# Changing a nanobody against an anti-sigma factor antagonist

The target is an anti-sigma factor antagonist from the Bacteroidota/Chlorobiota group.

Target sequence: MMKHSGIKVFRIHNPRATSTIAPEFRTLLIDEINLHPNETIAIDFSKVDYIDSSFIGSLVAAYKEAMPKNVKIKLFGTQERVESTFESTKLYTLFEIYKNFTQLKSKLEE

Starting nanobody, numbered sequentially like the target: QVQLQESGGGLVQAGGSLRLSCAASGSDFSNAVMGWYRQAPGKQREFVAISYGAIDIYAGSVKGRFTISRDNAKNTVYLQMNSLEPEDTAVYYCNVRLGSGEYWGQGTQVTVSA

Folding the sequences together gives this model.
Amino acid sequence: MMKHSGIKVFRIHNPRATSTIAPEFRTLLIDEINLHPNETIAIDFSKVDYIDSSFIGSLVAAYKEAMPKNVKIKLFGTQERVESTFESTKLYTLFEIYKNFTQLKSKLEE
Amino acid sequence: QVQLQESGGGLVQAGGSLRLSCAASGSDFSNAVMGWYRQAPGKQREFVAISYGAIDIYAGSVKGRFTISRDNAKNTVYLQMNSLEPEDTAVYYCNVRLGSGEYWGQGTQVTVSA
């Protein structure tokens, strides 16, 4: 196993984060959590303008998987409509959310 | 038989740009994970970026400077490398995962001079 404390950035380049991409997203994200414990994963929502319950379910599943593995999942680049959904579903209580990747990196202590 | 053909490496000054290409043939790549790893002299091979469906994954060290993209009609994955730094000097390897198989290109040298 390579000892690496780097960060991996998942970019969603579909404007709609829904059931059409949720399975592939969940598979990739959970695989990464299991293969590389103790690392940080950042998720780039900057191209996403809509999110549904299927995709939210994938994020919650990943959060649950990440906890015992000491994997930190952080979000950034959320647009107003996506932020409203995170607020109404209380996702901000599970995830740190940043305006952009630069802000996210500035809060990492390495 | 899966075959990978890489191109686009070379010598460039710091701050410059290069675009790598990797064309895959010999299978249906619609469900393939395609991407790039790199290895600098004396170091372990490290992850750079991958593309799968609507999801791209980047090493944090290249996010914002490198962009992975894919042309599914040509079974080709690209790595656009901007704002190159001497630390990006490495052999860049194309990697394709398809089902249980994993395939590597021969590597293309990228050298970034100060």
């Amino acid at each position: 196993m390579m000892k690496h404390s780097g960060i991996k950035v998942f970019r969603i380049h579909n404007p709609r984060a829904t059931s059409t991409i949720a399975p592939e997203f969940r598979t990739l994200l959970i695989d990464e959590i299991n293969l590389h414990p103790n690392e940080t994963i950042a998720i780039d929502f900057s191209k996403v303008d809509y999110i549904d319950s299927s995709f939210i379910g994938s994020l919650v599943a990943a959060y649950k998987e990440a906890m015992p593995k000491n994997v930190k999942i952080k979000l950034f680049g959320t647009q107003e409509r996506v932020e409203s959904t995170f607020e109404s579903t209380k996702l901000y209580t599970l995830f740190e959310i940043y305006k952009n990747f630069t802000q996210l990196k500035s809060k990492l202590e390495e | 038989q899966v075959q990978l053909q890489e191109s686009g490496g070379g010598l460039v000054q710091a701050g410059g740009s290069l675009r790598l290409s990797c064309a895959a043939s010999g299978s249906d790549f619609s469900n393939a994970v395609m991407g790039w790893y790199r290895q600098a002299p004396g170091k372990q091979r490290e992850f750079v970026a991958i593309s799968y469906g609507a999801i791209d994954i980047y090493a944090g060290s290249v996010k914002g400077r490198f962009t992975i993209s894919r042309d599914n009609a040509k079974n080709t994955v690209y790595l656009q490398m901007n704002s190159l730094e001497p630390e990006d000097t490495a052999v860049y390897y194309c990697n394709v995962r398809l089902g249980s198989g994993e395939y590597w290109g021969q590597g293309t040298q990228v050298t970034v001079s100060a």

All structures and binding outcomes here are computed predictions, with no experimental measurement behind them.

## F29L and R97Q

Problem: Evaluate the effect of F29L in CDR1 and R97Q in CDR3 on the binder's predicted affinity.

Solution: Predicted affinity falls sharply from that of the starting design, which remains the best design so far. Neither binder Phe29 nor Arg97 has a steady target contact, yet the mutant cannot be placed reliably on the target. Contacts do not explain this, and neither change can be blamed alone.

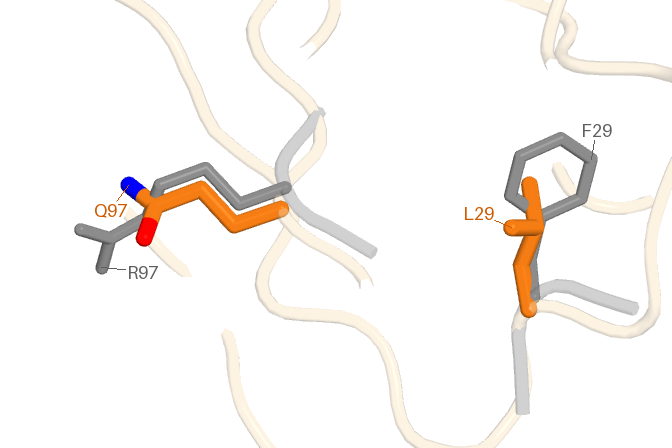
F29L and R97Q, with old side chains gray and new ones orange; target residues, blue elsewhere, are too distant to appear. Here and below, any dashes link polar atoms that lie close in one sampled model; a bond that most other predictions lack is treated as absent in the text.

## Y58R and A59K

Problem: Do Y58R and A59K, both in CDR2, weaken predicted binding?

Solution: Yes, they do, and both are dropped. Binder Tyr58 forms a backbone hydrogen bond with target Val9 and rests against target Arg11. Arg58 keeps the bond but brings a positive charge beside Arg11, a plausible source of repulsion. Binder Lys59 only grazes target Ser5 and Ile7, much as alanine grazed Ile7. The salt bridge from binder Lys63 to target Asp44 also disappears.

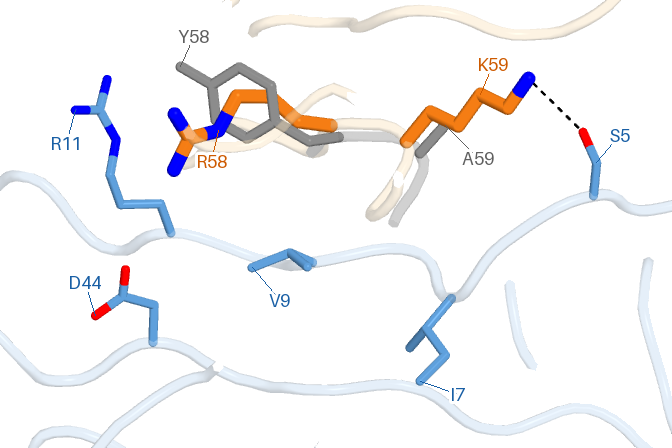
Y58R and A59K with target Ser5, Ile7, Val9, Arg11 and Asp44.

## D56G and I57L

Problem: After D56G and I57L in CDR2, is the binder predicted to attach better than before?

Solution: No, it is predicted to attach far less well, so neither is kept. Binder Asp56 makes a backbone hydrogen bond and a salt bridge with target Arg11, and a hydrogen bond with target His13. Binder Ile57 lies against target Lys8 and Phe10. Glycine removes the acidic side chain, while leucine branches differently from isoleucine and favors strands less. Either could explain why the mutant has no dependable binding position.

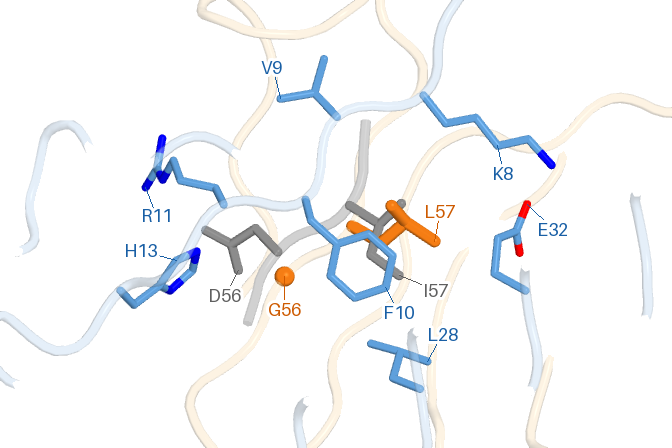
D56G and I57L near target Lys8, Phe10, Arg11 and His13.

## I57F and Y58K

Problem: True or false: relative to the best design so far, I57F and Y58K would favor predicted binding.

Solution: False; they would strongly disfavor it in the model, and both are discarded. The bound arrangement becomes uncertain, so the reasons are inferred from the old contacts. Phenylalanine may be too bulky where binder Ile57 meets target Lys8 and Phe10, and lysine at 58 would replace the ring beside target Arg11 with a like charge.

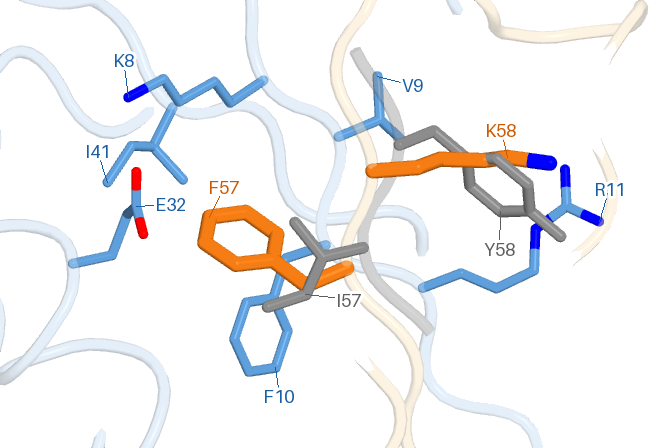
I57F and Y58K near target Lys8, Val9, Phe10 and Arg11.

## D56K

Problem: How does D56K alone affect the binder's predicted affinity?

Solution: Predicted affinity decreases greatly, and Asp56 stays. The binder's aspartate pairs with target Arg11 and hydrogen-bonds to target His13, whereas the lysine mutant yields no trustworthy complex. Reversing the charge probably turns attraction to Arg11 into repulsion. Together with the glycine mutant, this suggests that the acidic side chain matters here.

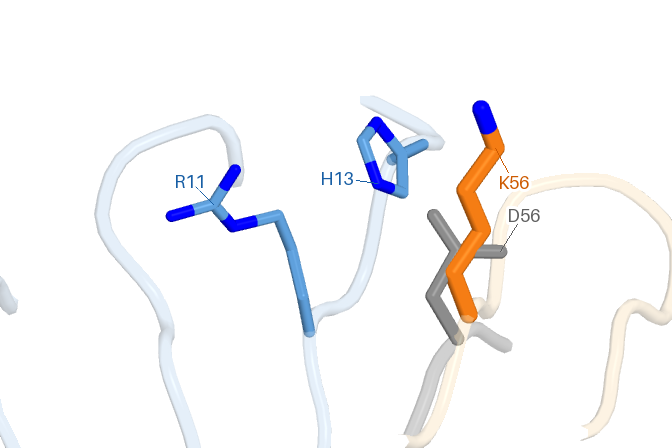
D56K with target Arg11 and His13.

## A54G and I57F

Problem: Do A54G and I57F, both in CDR2, weaken binding in the model?

Solution: Yes, severely, and neither is carried forward. Binder Ala54 hydrogen-bonds through its backbone to target His13 and Glu24 and nestles against target Ile21. Glycine removes the methyl group and may loosen the loop, while phenylalanine at 57 may again crowd target Lys8 and Phe10. With no reliable placement and both changes present, the cause stays unresolved.

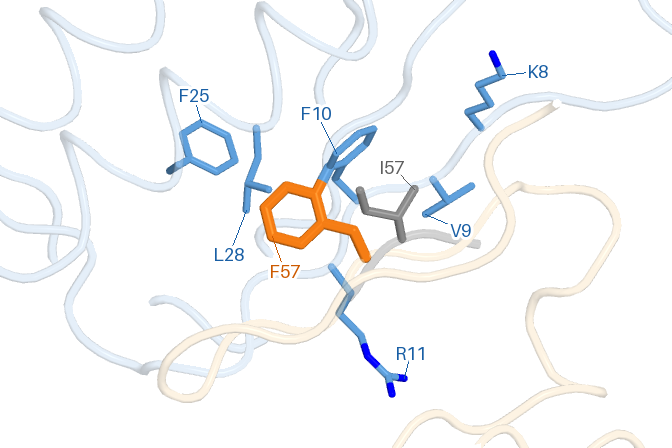
I57F near target Lys8, Val9, Phe10 and Arg11.

## A59V

Problem: Could you say whether A59V makes the binder attach better in the prediction?

Solution: No, predicted attachment is about as before, so Ala59 is retained. The binder's alanine only brushes target Ile7. Valine settles against target Gly6, and binder Ser61 gains a backbone hydrogen bond with target Ser5. This edge of the site seems to have room for a small branched side chain, but the new contacts bring no clear gain.

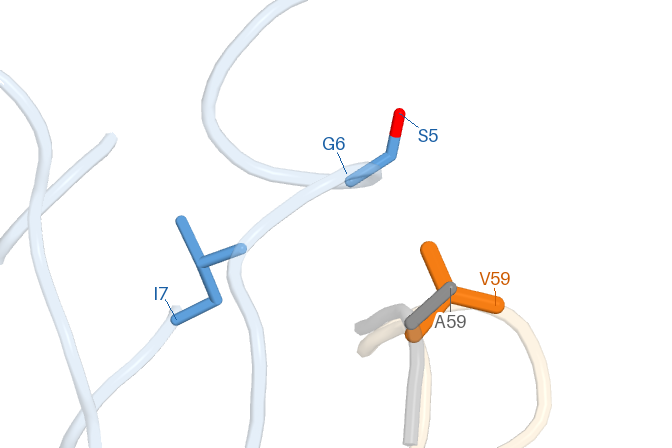
A59V with target Ser5, Gly6 and Ile7.

## G53S

Problem: True or false: G53S in CDR2 would favor predicted binding over the best design so far.

Solution: False; predicted binding would be essentially unaffected, and Gly53 stays. The binder's glycine makes a backbone hydrogen bond to target His13. Serine instead leans on target Glu24, and binder Ala54 loses its backbone bond to that glutamate. The gain and losses may roughly cancel.

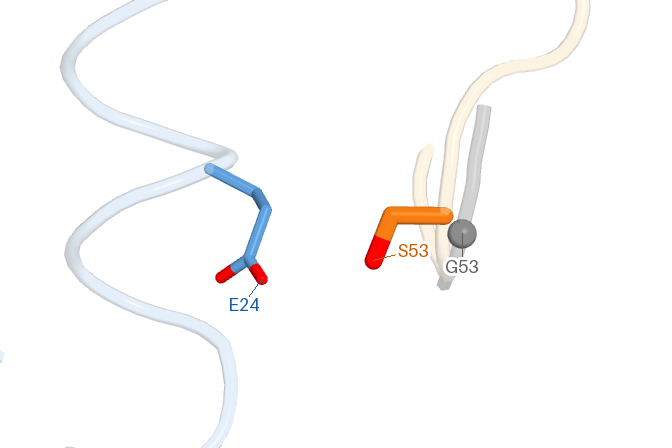
G53S with target Glu24.

## A54P

Problem: Evaluate the effect of A54P on the computed affinity for the target.

Solution: Computed affinity decreases, and the change is dropped. Binder Ala54 uses its backbone to bond with target His13 and Glu24, and the proline mutant has no well-defined bound position. Proline lacks an amide hydrogen and restricts the backbone, so it may disturb those bonds. Considering the glycine mutant too, this spot near target Ile21 may need alanine's particular size and backbone shape.

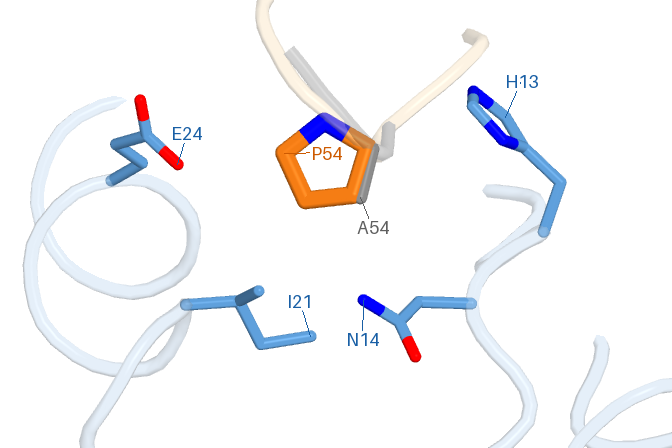
A54P with target His13, Asn14, Ile21 and Glu24.

## R97K

Problem: Does R97K in CDR3 weaken predicted binding?

Solution: No, it strengthens it, and this mutant becomes the best design so far. Neither arginine nor lysine at binder position 97 touches the target steadily, so contacts offer no explanation. Lysine keeps the positive charge that glutamine removed, but the glutamine mutant also carried F29L, so a need for charge is unproven.

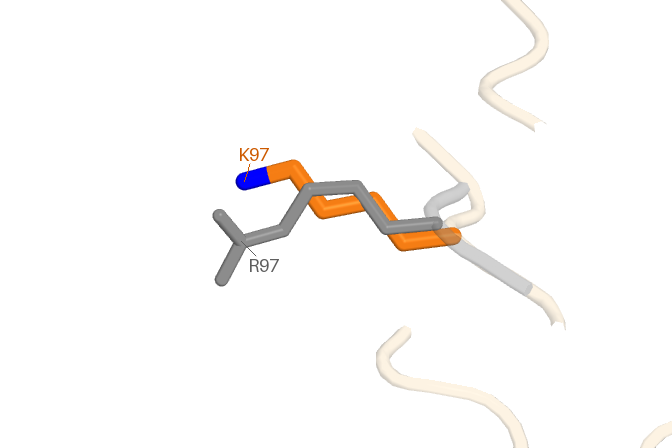
R97K, with no target residue near enough to draw.

## V33I and L98W

Problem: With V33I in CDR1 and L98W in CDR3, is the binder expected to attach better than before?

Solution: No, it is expected to attach less well than the R97K design, which stands. Binder Val33 has no steady contact, and the longer isoleucine just reaches target Leu28. Binder position 98 makes no lasting contact as either leucine or tryptophan. The contacts give no clear reason for the decline.

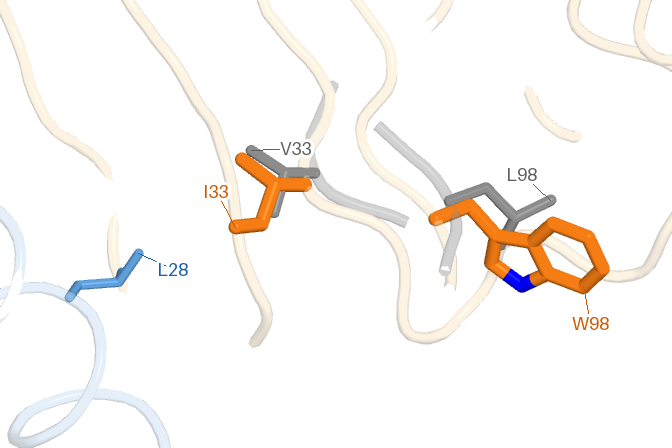
V33I and L98W with target Leu28.

## L98W

Problem: True or false: L98W alone would favor predicted binding relative to the best design so far.

Solution: False; it would heavily disfavor it in the model, and Leu98 stays. That binder leucine has no steady target contact, yet with tryptophan the binder's placement becomes unreliable. Any effect is presumably indirect. The decline is greater than when V33I accompanies it, suggesting that the response to Trp98 depends on other binder residues.

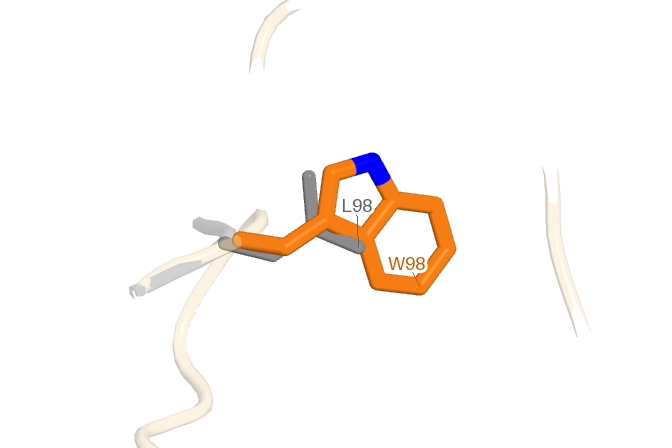
L98W laid onto the earlier design's pose, with no target residue near enough to draw.

## Y52K and L98W

Problem: Evaluate the effect of Y52K in CDR2, together with L98W, on predicted affinity.

Solution: Predicted affinity increases greatly, and both changes join R97K in the best design so far. Binder Tyr52 lies against Glu24 and Leu28 on a target helix. Lysine preserves both contacts and adds a salt bridge to Glu24, as suits a long hydrocarbon stem with a charged tip. Binder Trp98 still makes no steady contact.

There are losses too: binder Ala54 gives up its bond to target Glu24, Asp56 its close packing with target Arg11, and Ile57 a contact with target Leu28. Since L98W alone does so poorly, Y52K accounts for the turnaround, probably through the new salt bridge. Its effect without Trp98 is untested.

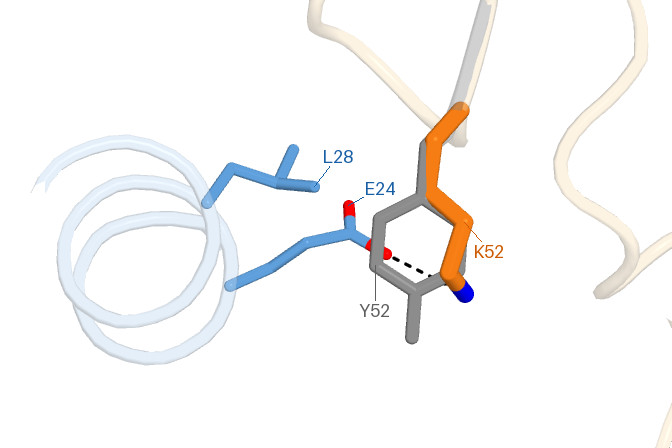
Y52K with target Glu24 and Leu28.

## A59P

Problem: Does A59P weaken the modelled binding?

Solution: Yes, it does, so Ala59 remains. Proline skims target Ile7 just as alanine does, but other contacts shift. Binder Lys52 loses its salt bridge to target Glu24, binder Tyr58 slips off target Arg11, and binder Lys63 approaches that arginine's like charge. New packing of binder Ile55 against target Phe10, and of Asp56 against Arg11, does not compensate. Because valine is tolerated here in an earlier background, proline's backbone constraint is a likelier cause than its size.

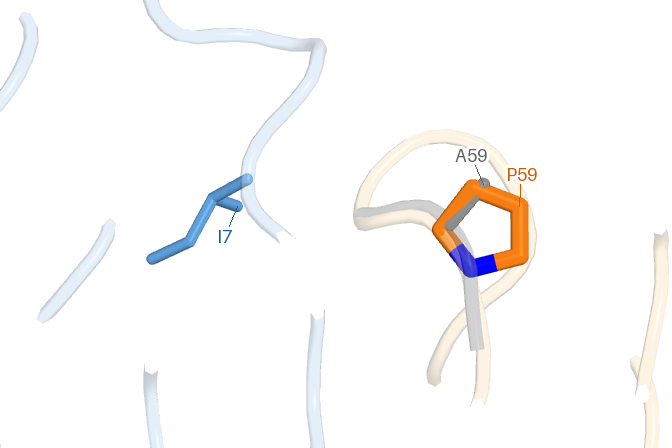
A59P with target Ile7.

## G53H and I55G

Problem: After G53H and I55G in CDR2, does the model have the binder attaching better?

Solution: No, far less well, and both are discarded. Binder Gly53 bonds to target His13, while binder Ile55 sits in a hydrophobic patch of target Ile12, Phe25 and Leu28. The mutant finds no convincing position. Glycine would leave that patch unfilled, and histidine may be too large where serine fits, though the two effects cannot be separated.

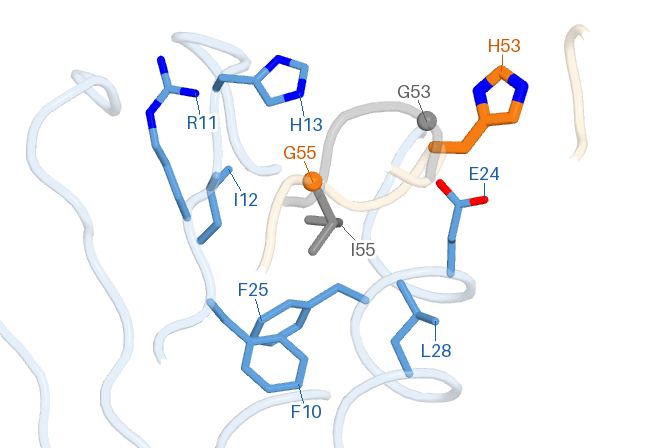
G53H and I55G laid onto the earlier design's pose, near target Ile12, His13, Glu24, Phe25 and Leu28.

## I55L and Y58F

Problem: True or false: I55L and Y58F would favor predicted binding relative to the best design so far.

Solution: False; they would greatly disfavor it in the model, and neither is kept. Binder Leu55 still meets target Ile12, Phe25 and Leu28, and also touches Glu24. Binder Phe58 keeps the backbone bond with target Val9 but no longer rests against Arg11. Binder Gly53, Ala54 and Lys63 lose their respective contacts with target His13 and Ile21 and packing with Asp44. Altered branching at 55, the missing hydroxyl at 58, or both may shift the loop.

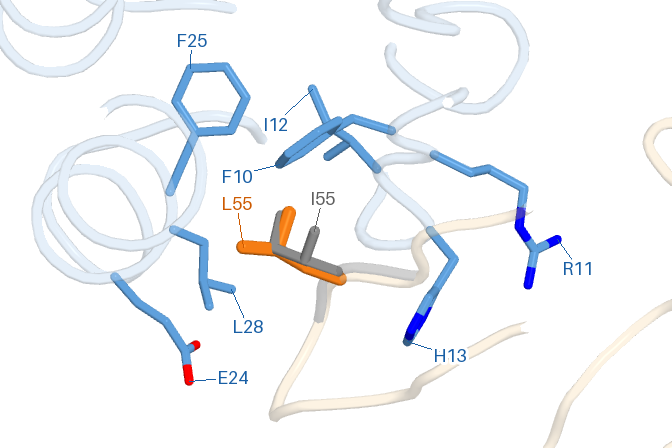
I55L near target Ile12, Glu24, Phe25 and Leu28.

## What the target wants from a binder

The best design overall carries Y52K, R97K and L98W. It has a confidently modelled interface and is predicted to bind far better than the start.

Its sequence: QVQLQESGGGLVQAGGSLRLSCAASGSDFSNAVMGWYRQAPGKQREFVAISKGAIDIYAGSVKGRFTISRDNAKNTVYLQMNSLEPEDTAVYYCNVKWGSGEYWGQGTQVTVSA

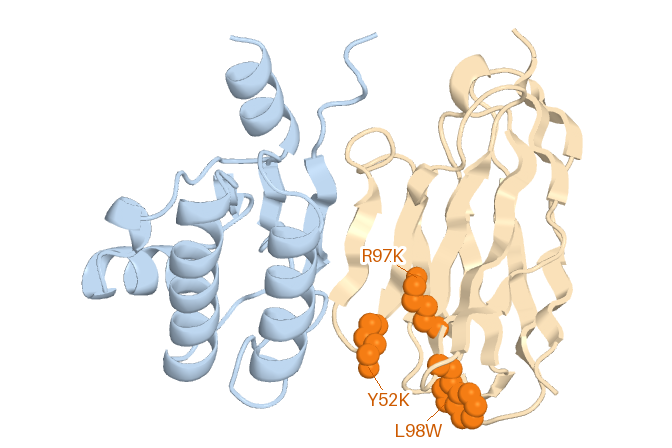
The final complex, with the target pale blue, the binder pale orange and the changed side chains as orange spheres.

The predictions favor an interface carried by CDR2 and nearby framework residues. The backbones of binder Ala54, Asp56, Tyr58 and Gly60 pair with target His13, Arg11, Val9 and Ile7, running along a target strand into the following loop.

They favor complementary charges: binder Lys52 with target Glu24, Asp56 with target Arg11, and the unvaried Lys63 with target Asp44. For packing, they favor binder Ile55 in the patch of target Ile12, Phe25 and Leu28, Ile57 against target Lys8 and Phe10, and Tyr58 against target Arg11, although these three positions are changed only in pairs with others. Binder Phe47, also unvaried, adds contact with target Lys8. Small side chains suit binder positions 53, 54 and 59.

The predictions argue against positive charges facing target Arg11, proline at binder 54 or 59, and stripping CDR2 side chains down to glycine. Away from the interface, they favor Lys97 for reasons the contacts do not reveal, and support Trp98 only alongside Lys52.